# Covering the W174 surface of GDP-mannose pyrophosphatase

## The target surface and the starting binder

The binder covers a mostly nonpolar surface on bacterial GDP-mannose pyrophosphatase, built from helices, strand edges and a short loop. One exposed tryptophan is its largest landmark, and a lysine at one edge adds positive charge. The binder is a 63-residue minibinder that meets this surface with an N-terminal loop and two helices.

Target sequence: MEVERVERSETVFAGRLLQVSRDHVLLADGRRAIREVAHHPGAVAILPIRDDGRIVFVRQYRYAVGKTLLEIPAGTREANEEPDACALRELEEETGYRAGRLRELIRFYVSPGWTDEELVVFVAEALSAGAAHPAGDERLHVVELAPEEAREALRTGSICDAKSVIALLGYFGWTLL

Starting binder sequence: SRYGDLTPREAARYAQLRSAIIRLARRAGDDPEGRREALRQIADLLGDFQRFLWEDNQRRARQ

In silico complex, binder last:
């Protein structure tokens, strides 16, 4: 296993979400290289399953790709926030649902070649409308799909962002294949 | 959805991605370690597709 040693690190951008460092590293073979990393606090995504089997998605405009995408709910972790607490908070904020059960499905690095962002995907079940969520109608544009509709959306690319695709593959197992 | 629809160029690229995902899933079989590795590789492929979407969006914005 080759480990690269940081000899010098410089923050070259500090924004509201991302901090970008430029590191000068020493490779295992003695060569030097530059590594640019976008640091991210980490995120969660939630695959919400209603008791009738319908799956809850949100429509979200993604500036970086210039499209409104159909995605599972997701959000960035706050400082010192545990992933499961973040998942429950983001689910309620974005959809108005509270979950009676929550389990981790998978976690992965979204693009480790340039960011340290880790994303943890949960399955949420036993959903109920949050009585303490007075703005349930202010949720993102919620779209609920039957499992066969979600499978078709995955087949055609109507659902195509990484976390939603990975969550559906993990949840359905390899039956989509 | 109207705003979630891929352009024909993007859909063609997505079809290639789906074929690669299918191949990785078949290679992994039922082995838990193989499935974890396949999902990591699938995440990388989806990241490449997101970059392609960004590039295609920039191309459309130029004209």
């Amino acid at each position: 296993m080759e480990v690269e040693r940081v000899e010098r690190s410089e923050t070259v951008f500090a924004g509201r979400l991302l901090q970008v460092s430029r590191d000068h590293v020493l490779l295992a073979d003695g060569r030097r290289a530059i590594r640019e990393v976008a640091h991210h606090p980490g995120a969660v995504a939630i695959l919400p399953i209603r008791d009738d089997g319908r799956i809850v998605f949100v429509r979200q405009y993604r500036y970086a790709v210039g499209k409104t995408l159909l995605e599972i709910p997701a959000g960035t972790r706050e400082a010192n926030e545990e992933p499961d607490a973040c998942a429950l908070r983001e689910l309620e904020e974005e959809t108005g649902y509270r979950a009676g059960r929550l389990r981790e499905l998978i976690r992965f690095y979204v693009s480790p070649g340039w960011t340290d962002e880790e994303l943890v995907v949960f399955v949420a079940e036993a959903l109920s409308a949050g009585a303490a969520h007075p703005a349930g109608d202010e949720r993102l544009h919620v779209v609920e799909l039957a499992p066969e509709e979600a499978r078709e959306a995955l087949r055609t690319g109507s659902i195509c962002d990484a976390k939603s695709v990975i969550a559906l593959l993990g949840y359905f197992g390899w039956t989509l294949l | 959805s109207r705003y979630g629809d891929l352009t024909p160029r993007e859909a063609a690229r997505y079809a290639q991605l789906r074929s690669a995902i299918i191949r990785l899933a078949r290679r992994a079989g039922d082995d838990p370690e193989g499935r974890r590795e396949a999902l990591r590789q699938i995440a990388d492929l989806l990241g490449d597709f997101q970059r392609f979407l960004w590039e295609d969006n920039q191309r459309r914005a130029r004209q």

On the target, W174 and L177 lie near the C-terminus; A162, V165, I166 and L169 line a helix; I106 and F108 sit on a strand; G157 and C160 belong to a loop; and K67 marks the charged edge. In the starting binder, L39, I42 and L46 on helix 2 covered much of the nonpolar area. On helix 1, Y14 and R18 reached the backbone at L154 and R155, and E10 formed a salt bridge with K67.

Both the structures and the changes in binding described here were computed by a model that scores predicted interfaces; nothing was measured. Each variant carries one or more edits to the reference, which is at first the starting design. A variant predicted to bind better becomes the new reference; otherwise the reference stays as it was.

## The N-terminal loop, helix 1 and the turn

The first variant combined Y3F in the loop, R18Q and A25M on helix 1, and Q58R on helix 2. Together they were predicted to be deleterious, and the reference was kept. Y3 had rested against the target's T68, whereas F3 met L70, L145 and S158. Q18 kept a side-chain hydrogen bond to the backbone of R155 and added one to L154, but no longer packed against R155. M25 held W174 and gained L169, while position 58 touched nothing steadily in either form. The binder's I42 lost its contact with W174, yet the contacts as a whole do not explain the result.

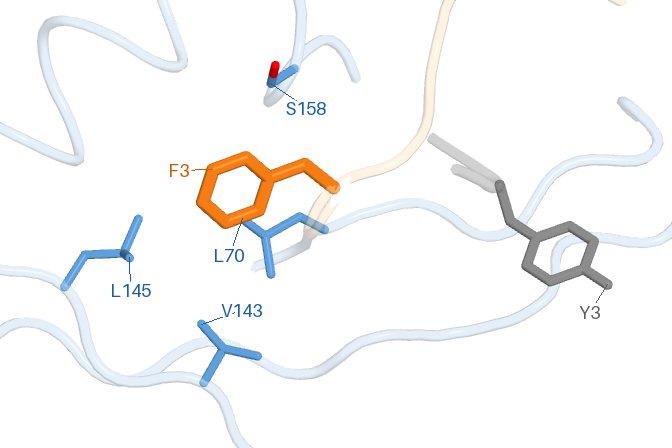
Y3F with the earlier binder laid onto the variant's pose, near target residues L70, V143, L145 and S158; old side chain gray, new one orange, target residues blue. The close-ups each come from a single predicted structure, whose polar contacts are dashed; only those that persist from model to model count as bonds in the text.

The next variant carried A25Q on helix 1, G29R in the turn between the helices and N57Q on helix 2. Computed binding went down, so none of the three was kept. In the reference, A25 lay against W174, G29 only grazed that residue, and N57 packed on V65. The model reached no trustworthy placement for the variant, so its new contacts cannot be read. One possible reason is that glutamine put a longer, polar side chain where the small, nonpolar alanine had met the tryptophan.

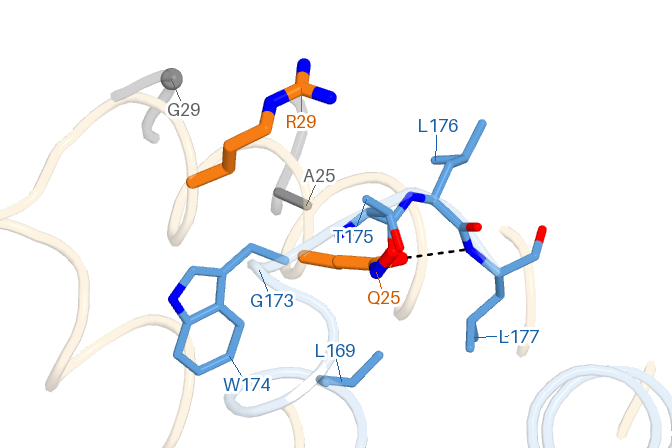
A25Q and G29R near target residues L169, G173, W174, T175, L176 and L177.

L6A in the loop was then tested with L39I and R51K on helix 2. This set was predicted to impair binding severely, and the reference did not change. L6 had covered the target's G157, L39 had packed between I106 and W174, and R51 had only brushed W114. With no reliable pose for the variant, the losses cannot be traced contact by contact. Alanine's much smaller nonpolar surface at position 6 may have contributed.

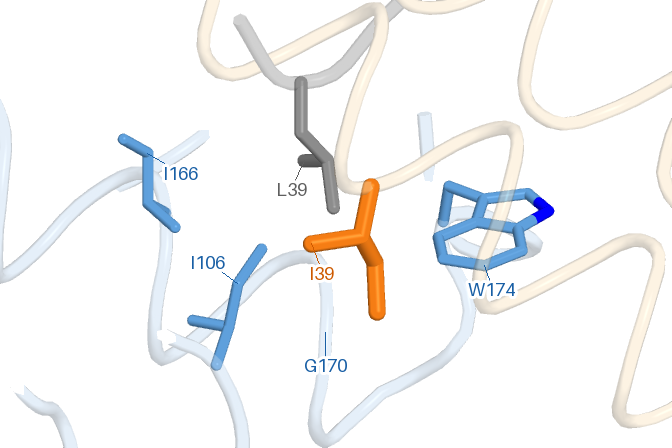
L39I near target residues I106, I166, G170 and W174.

## Helix 1 beside L177 and the edge at K67

I22P, on helix 1, was tested alone. It was predicted to be beneficial and became part of the reference. Because nothing else changed, the predicted gain belongs to this edit, at least in this background. The contacts do not account for it: I22 had packed on the target's L177, while P22 merely skimmed L176. Elsewhere, Y3 gained V143, A25 gained L169 and A28 gained W174, but I42 lost both L169 and W174, and L46 lost I166.

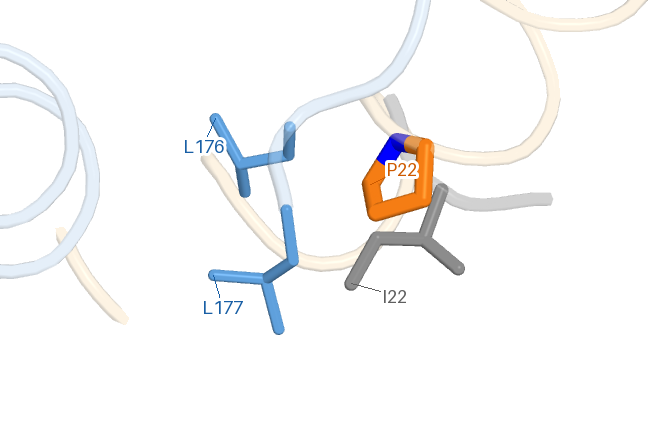
I22P near target residues L176 and L177.

Aromatic residues entered at four positions in the next variant: D5Y and L6F in the loop, E10F on helix 1 and L53F on helix 2. Computed binding went down sharply, and the edits were dropped. In the reference, the backbone of D5 hydrogen-bonded to K67, L6 covered G157, E10 paired with K67, and L53 lay against V65 and K67. The new arrangement could not be placed with confidence. A likely contributor is E10F, which removed the negative charge facing the target's lysine.

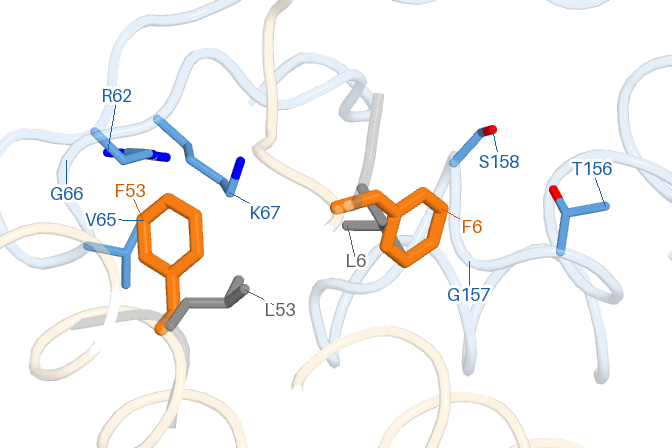
L6F and L53F laid onto the earlier design's pose, near target residues R62, V65, G66, K67, T156, G157 and S158.

R18D and P22M on helix 1 were joined by R40F and R60W on helix 2. The combination was predicted to be strongly deleterious, leaving the reference unchanged. R18 had used its side chain to hydrogen-bond to the backbone of R155 and had also packed there. P22 had hardly met L176, R40 had rested on P112, and R60 had placed a like charge near K67. No dependable pose showed what replaced these contacts. Aspartate may simply have been too short to cover what the arginine had covered.

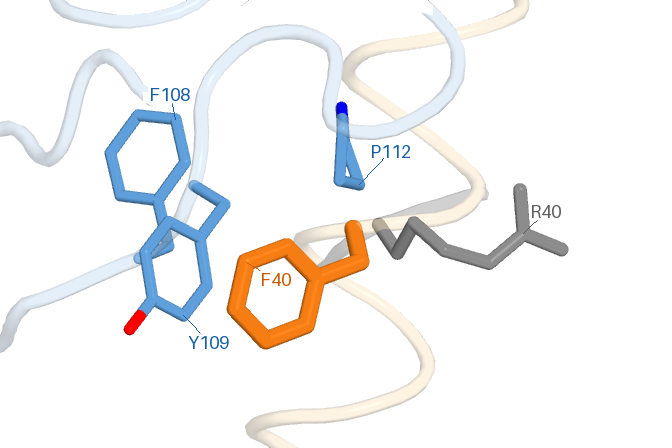
R40F laid onto the earlier design's pose, near target residues F108, Y109 and P112.

## From the L70 strand to the L154 helix end

The next variant changed Y3L in the loop, G29V in the turn and L46Y on helix 2. It was predicted to be far worse for binding, so the reference stood. Y3 had packed on L70, V143 and L145; L3 kept only L145, with a new backbone hydrogen bond to R59. V29 settled against W174, and Y46 added C160 to the A162 and V165 contacts that L46 already had. Meanwhile Y14 lost C160 and A25 lost L169. The bulkier tyrosine at position 46 may have crowded its neighbors, since it took up the very cysteine that Y14 gave up.

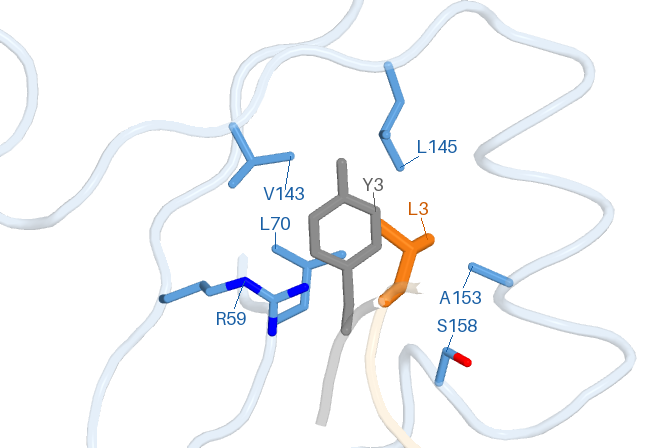
Y3L near target residues R59, L70, V143, L145, A153 and S158.

Y14W and R18W on helix 1 were combined with W54I and N57F on helix 2. The set was predicted to improve binding, and all four edits entered the reference. The side chain of W14 hydrogen-bonded to the backbone of both L154 and R155, where Y14 had reached only L154, and it still packed on G157 and C160. W18 gave up the arginine's hydrogen bond but spread over L154, R155, V165 and L177. I54 kept V65 and lost A64, while F57 covered A64, V65 and G66 instead of G66 alone. The added aromatic surface at 18 and 57 plausibly helped, though the edits were never separated.

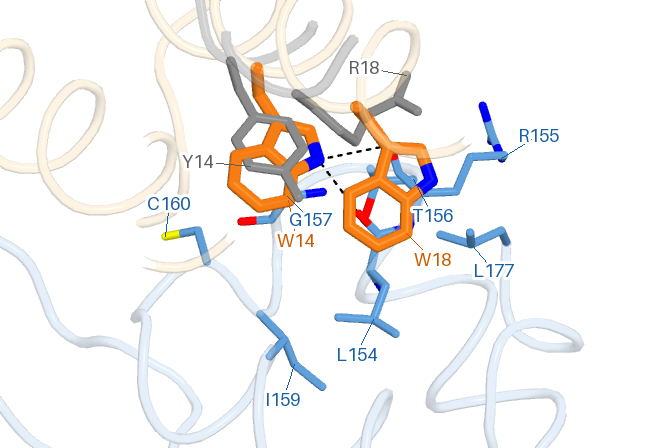
Y14W and R18W near target residues L154, R155, T156, G157, I159, C160 and L177.

L6A returned in new company, with E10P and A28M on helix 1. Computed binding went down, and the reference was retained. A6 no longer met G157, P10 had no salt bridge with K67, and M28 lost even the slight touch that A28 had on W174. The backbone hydrogen bond from D5 to K67 disappeared as well, while P22 gained L177. The probable cause is this combined loss of contacts at the start of the binder, with no single edit identifiable as responsible.

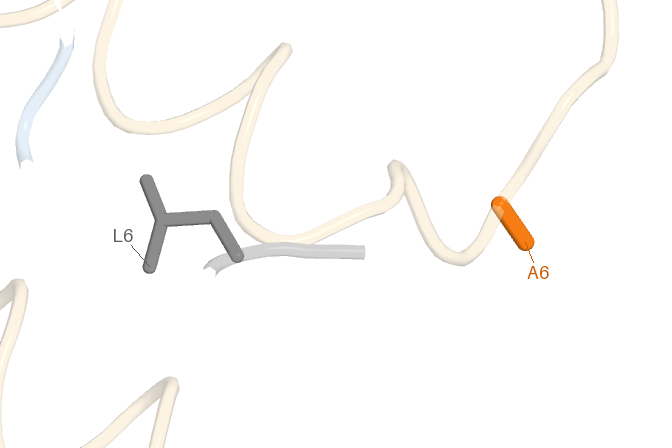
L6A with the earlier binder laid onto the variant's pose; no target residue is close enough to be drawn.

The next variant held W14F, W18Y and A28M on helix 1 and L46G on helix 2. It was predicted to be severely harmful, and nothing was carried forward. The reference had W14 bound to the backbone of L154 and R155, W18 spread across the helix end and L177, and L46 packed among A162, V165 and I166. The variant's own pose was too uncertain to interpret. Glycine has no side chain to fill the nonpolar site that L46 occupied, which may explain part of the drop.

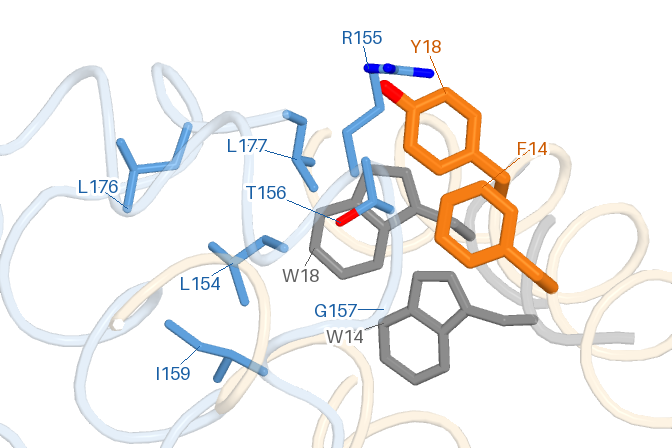
W18Y and W14F laid onto the earlier design's pose, near target residues L154, R155, T156, G157, I159, L176 and L177.

## Helix 2 across I106, F108 and W174

Four helix 2 edits came next: G34A, R40Y, E55Q and A61R. They were predicted to be beneficial as a group and joined the reference. Only Y40 made a firm new contact, resting on the target's I106 and F108, where R40 had touched nothing steadily. R61 just reached Y63, and positions 34 and 55 stayed clear of the target. The tyrosine ring suits this nonpolar, partly aromatic patch, which may account for some of the gain. R40F had earlier appeared in a much poorer set, so a ring at position 40 does not guarantee success.

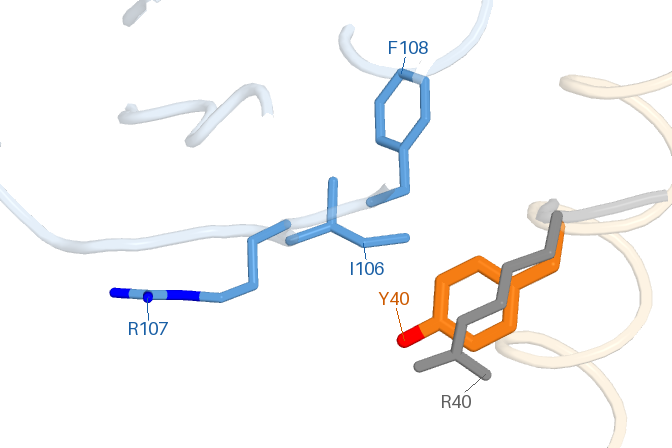
R40Y near target residues I106, R107 and F108.

P22I on helix 1 was tested with I42M and Q50G on helix 2. Binding was predicted to improve, and the three edits were adopted, returning position 22 to its original isoleucine. I22 packed on L177, which P22 had only grazed. M42 kept W174 but gave up I166 and L169, and G50 came just within reach of V65. I21 also lost L177, and L39 lost I166. With more firm contacts lost than gained, the contact pattern does not explain the prediction.

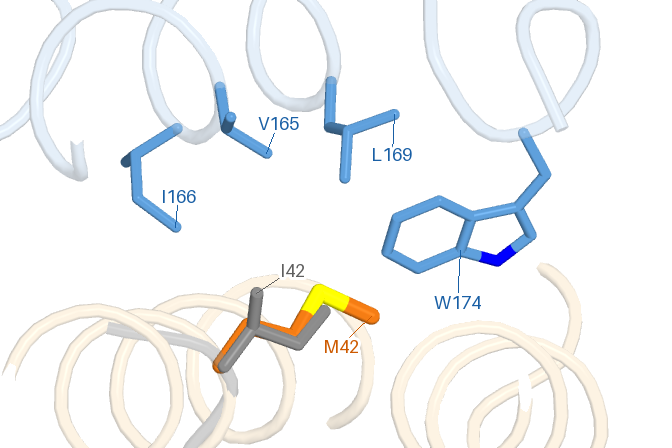
I42M near target residues V165, I166, L169 and W174.

A25S on helix 1 was then grouped with R36H and L46R on helix 2. Computed binding fell steeply, and the reference was left alone. A25 had packed on W174 and hydrogen-bonded to it through its backbone, the side chain of R36 had bonded to the backbone of L105, and L46 had filled the site formed by A162, V165 and I166. The variant gave no pose worth reading. L46R probably hurt by bringing a positive charge to that nonpolar site.

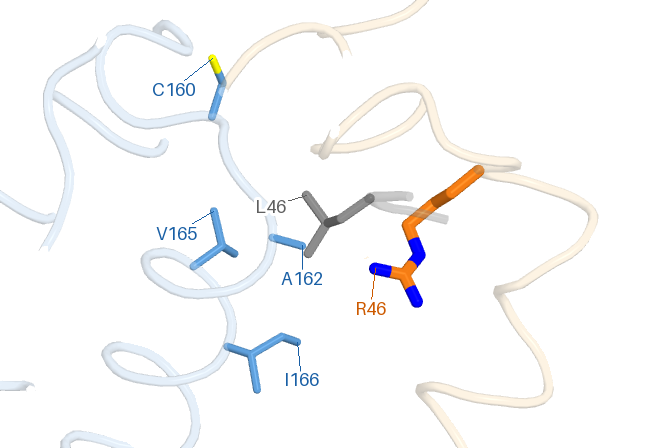
L46R laid onto the earlier design's pose, near target residues C160, A162, V165 and I166.

## The G157 loop, the I106 patch and the turn

L6F in the loop, E10Y and A28V on helix 1, and I54F on helix 2 formed the next variant. It was predicted to be deleterious, and the reference was kept. Several contacts actually grew: F6 met S158 as well as G157, V28 packed on W174, and the side chain of R60 hydrogen-bonded to the backbone of V65. Y10 bonded to the backbone of G157 but lost the salt bridge with K67, and F54 only grazed A64 and V65. Losing the negative charge beside K67 may have outweighed the gains.

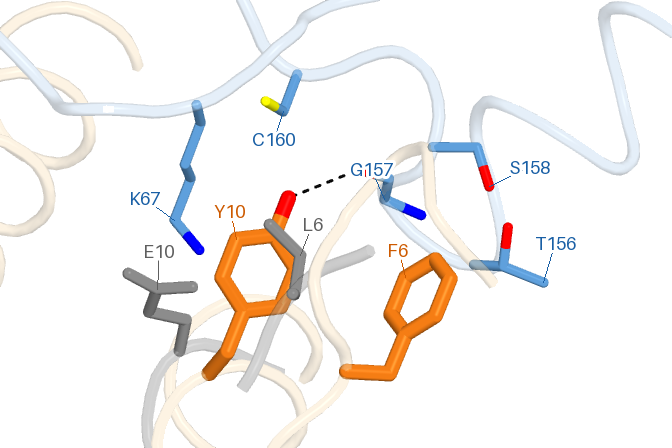
L6F and E10Y near target residues K67, T156, G157, S158 and C160.

R35K, L39M and L53H all changed helix 2. Together they were predicted to impair binding greatly, and they were discarded. R35 had lain against W174, L39 had touched I106, L169, G170 and W174, and L53 had covered V65. No replacement contacts could be assigned with confidence. Methionine is nonpolar like leucine but differently shaped, so shape may matter at position 39, a reading that also fits the earlier set containing L39I.

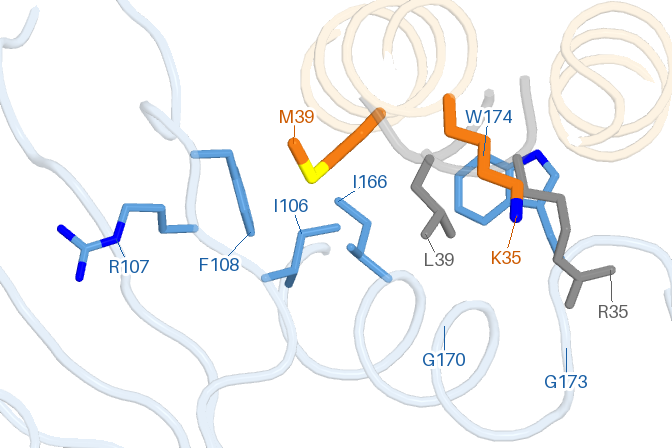
L39M and R35K near target residues I106, R107, F108, I166, G170, G173 and W174.

Another variant joined L6S in the loop, G29L in the turn and R36I on helix 2. It was predicted to be highly detrimental to binding, and the reference remained in place. L6 had covered G157, the backbone of G29 had hydrogen-bonded to W174, and the side chain of R36 had bonded to the backbone of L105. The model offered no firm pose for the edited binder. Isoleucine's side chain cannot form a hydrogen bond, so the loss of the link to L105 is one likely factor.

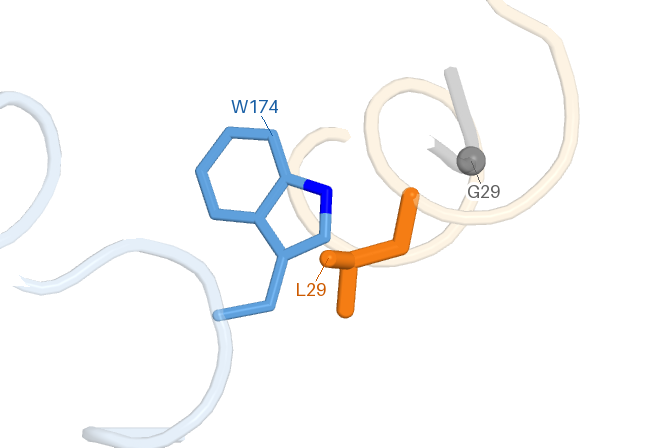
G29L laid onto the earlier design's pose, near target residue W174.

## The complete interface

The overall best was the reference reached with P22I, I42M and Q50G, and it was predicted to bind far better than the starting design. Relative to that start, it carried Y14W, R18W, G34A, R40Y, I42M, Q50G, W54I, E55Q, N57F and A61R.

Final binder sequence: SRYGDLTPREAARWAQLWSAIIRLARRAGDDPEARREALYQMADLLGDFGRFLIQDFQRRRRQ

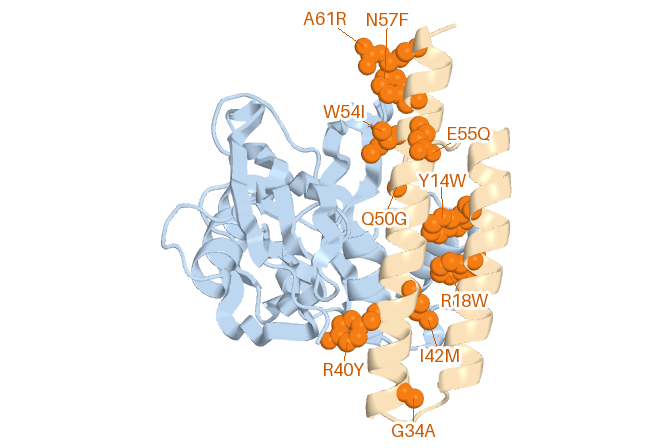
The whole final complex, with the target in pale blue, the binder in pale orange and the side chains that differ from the start as orange spheres.

## What this surface wants from a binder

The predictions favor a nonpolar core on helix 2. L46 belongs among A162, V165 and I166, and every set that replaced it, whether with tyrosine, glycine or arginine, was predicted to be far worse. L39 looks similarly demanding near I106 and W174, since even isoleucine and methionine appeared only in much poorer sets. L53, against V65, also fared badly when replaced. These edits always had companions, so the warnings are strong but not proven for any one position.

On helix 1, large aromatic side chains at 14 and 18 are favored over L154, R155 and their neighbors, and a negative charge at 10 is favored opposite K67. On helix 2, an aromatic residue at 57 can cover A64 to G66, a tyrosine at 40 can meet I106 and F108, and an arginine at 36 can hold the backbone of L105. In the loop, leucine at 6 suits G157 better than the alanine, serine or phenylalanine sets did.

Near W174, the predictions favor keeping A25 small and nonpolar and G29 as glycine. Position 22 is less settled, since proline and isoleucine each appeared in a predicted improvement. The main things to avoid are charge or missing bulk at 46, loss of the acid at 10, and the assumption that more contacts must mean better binding.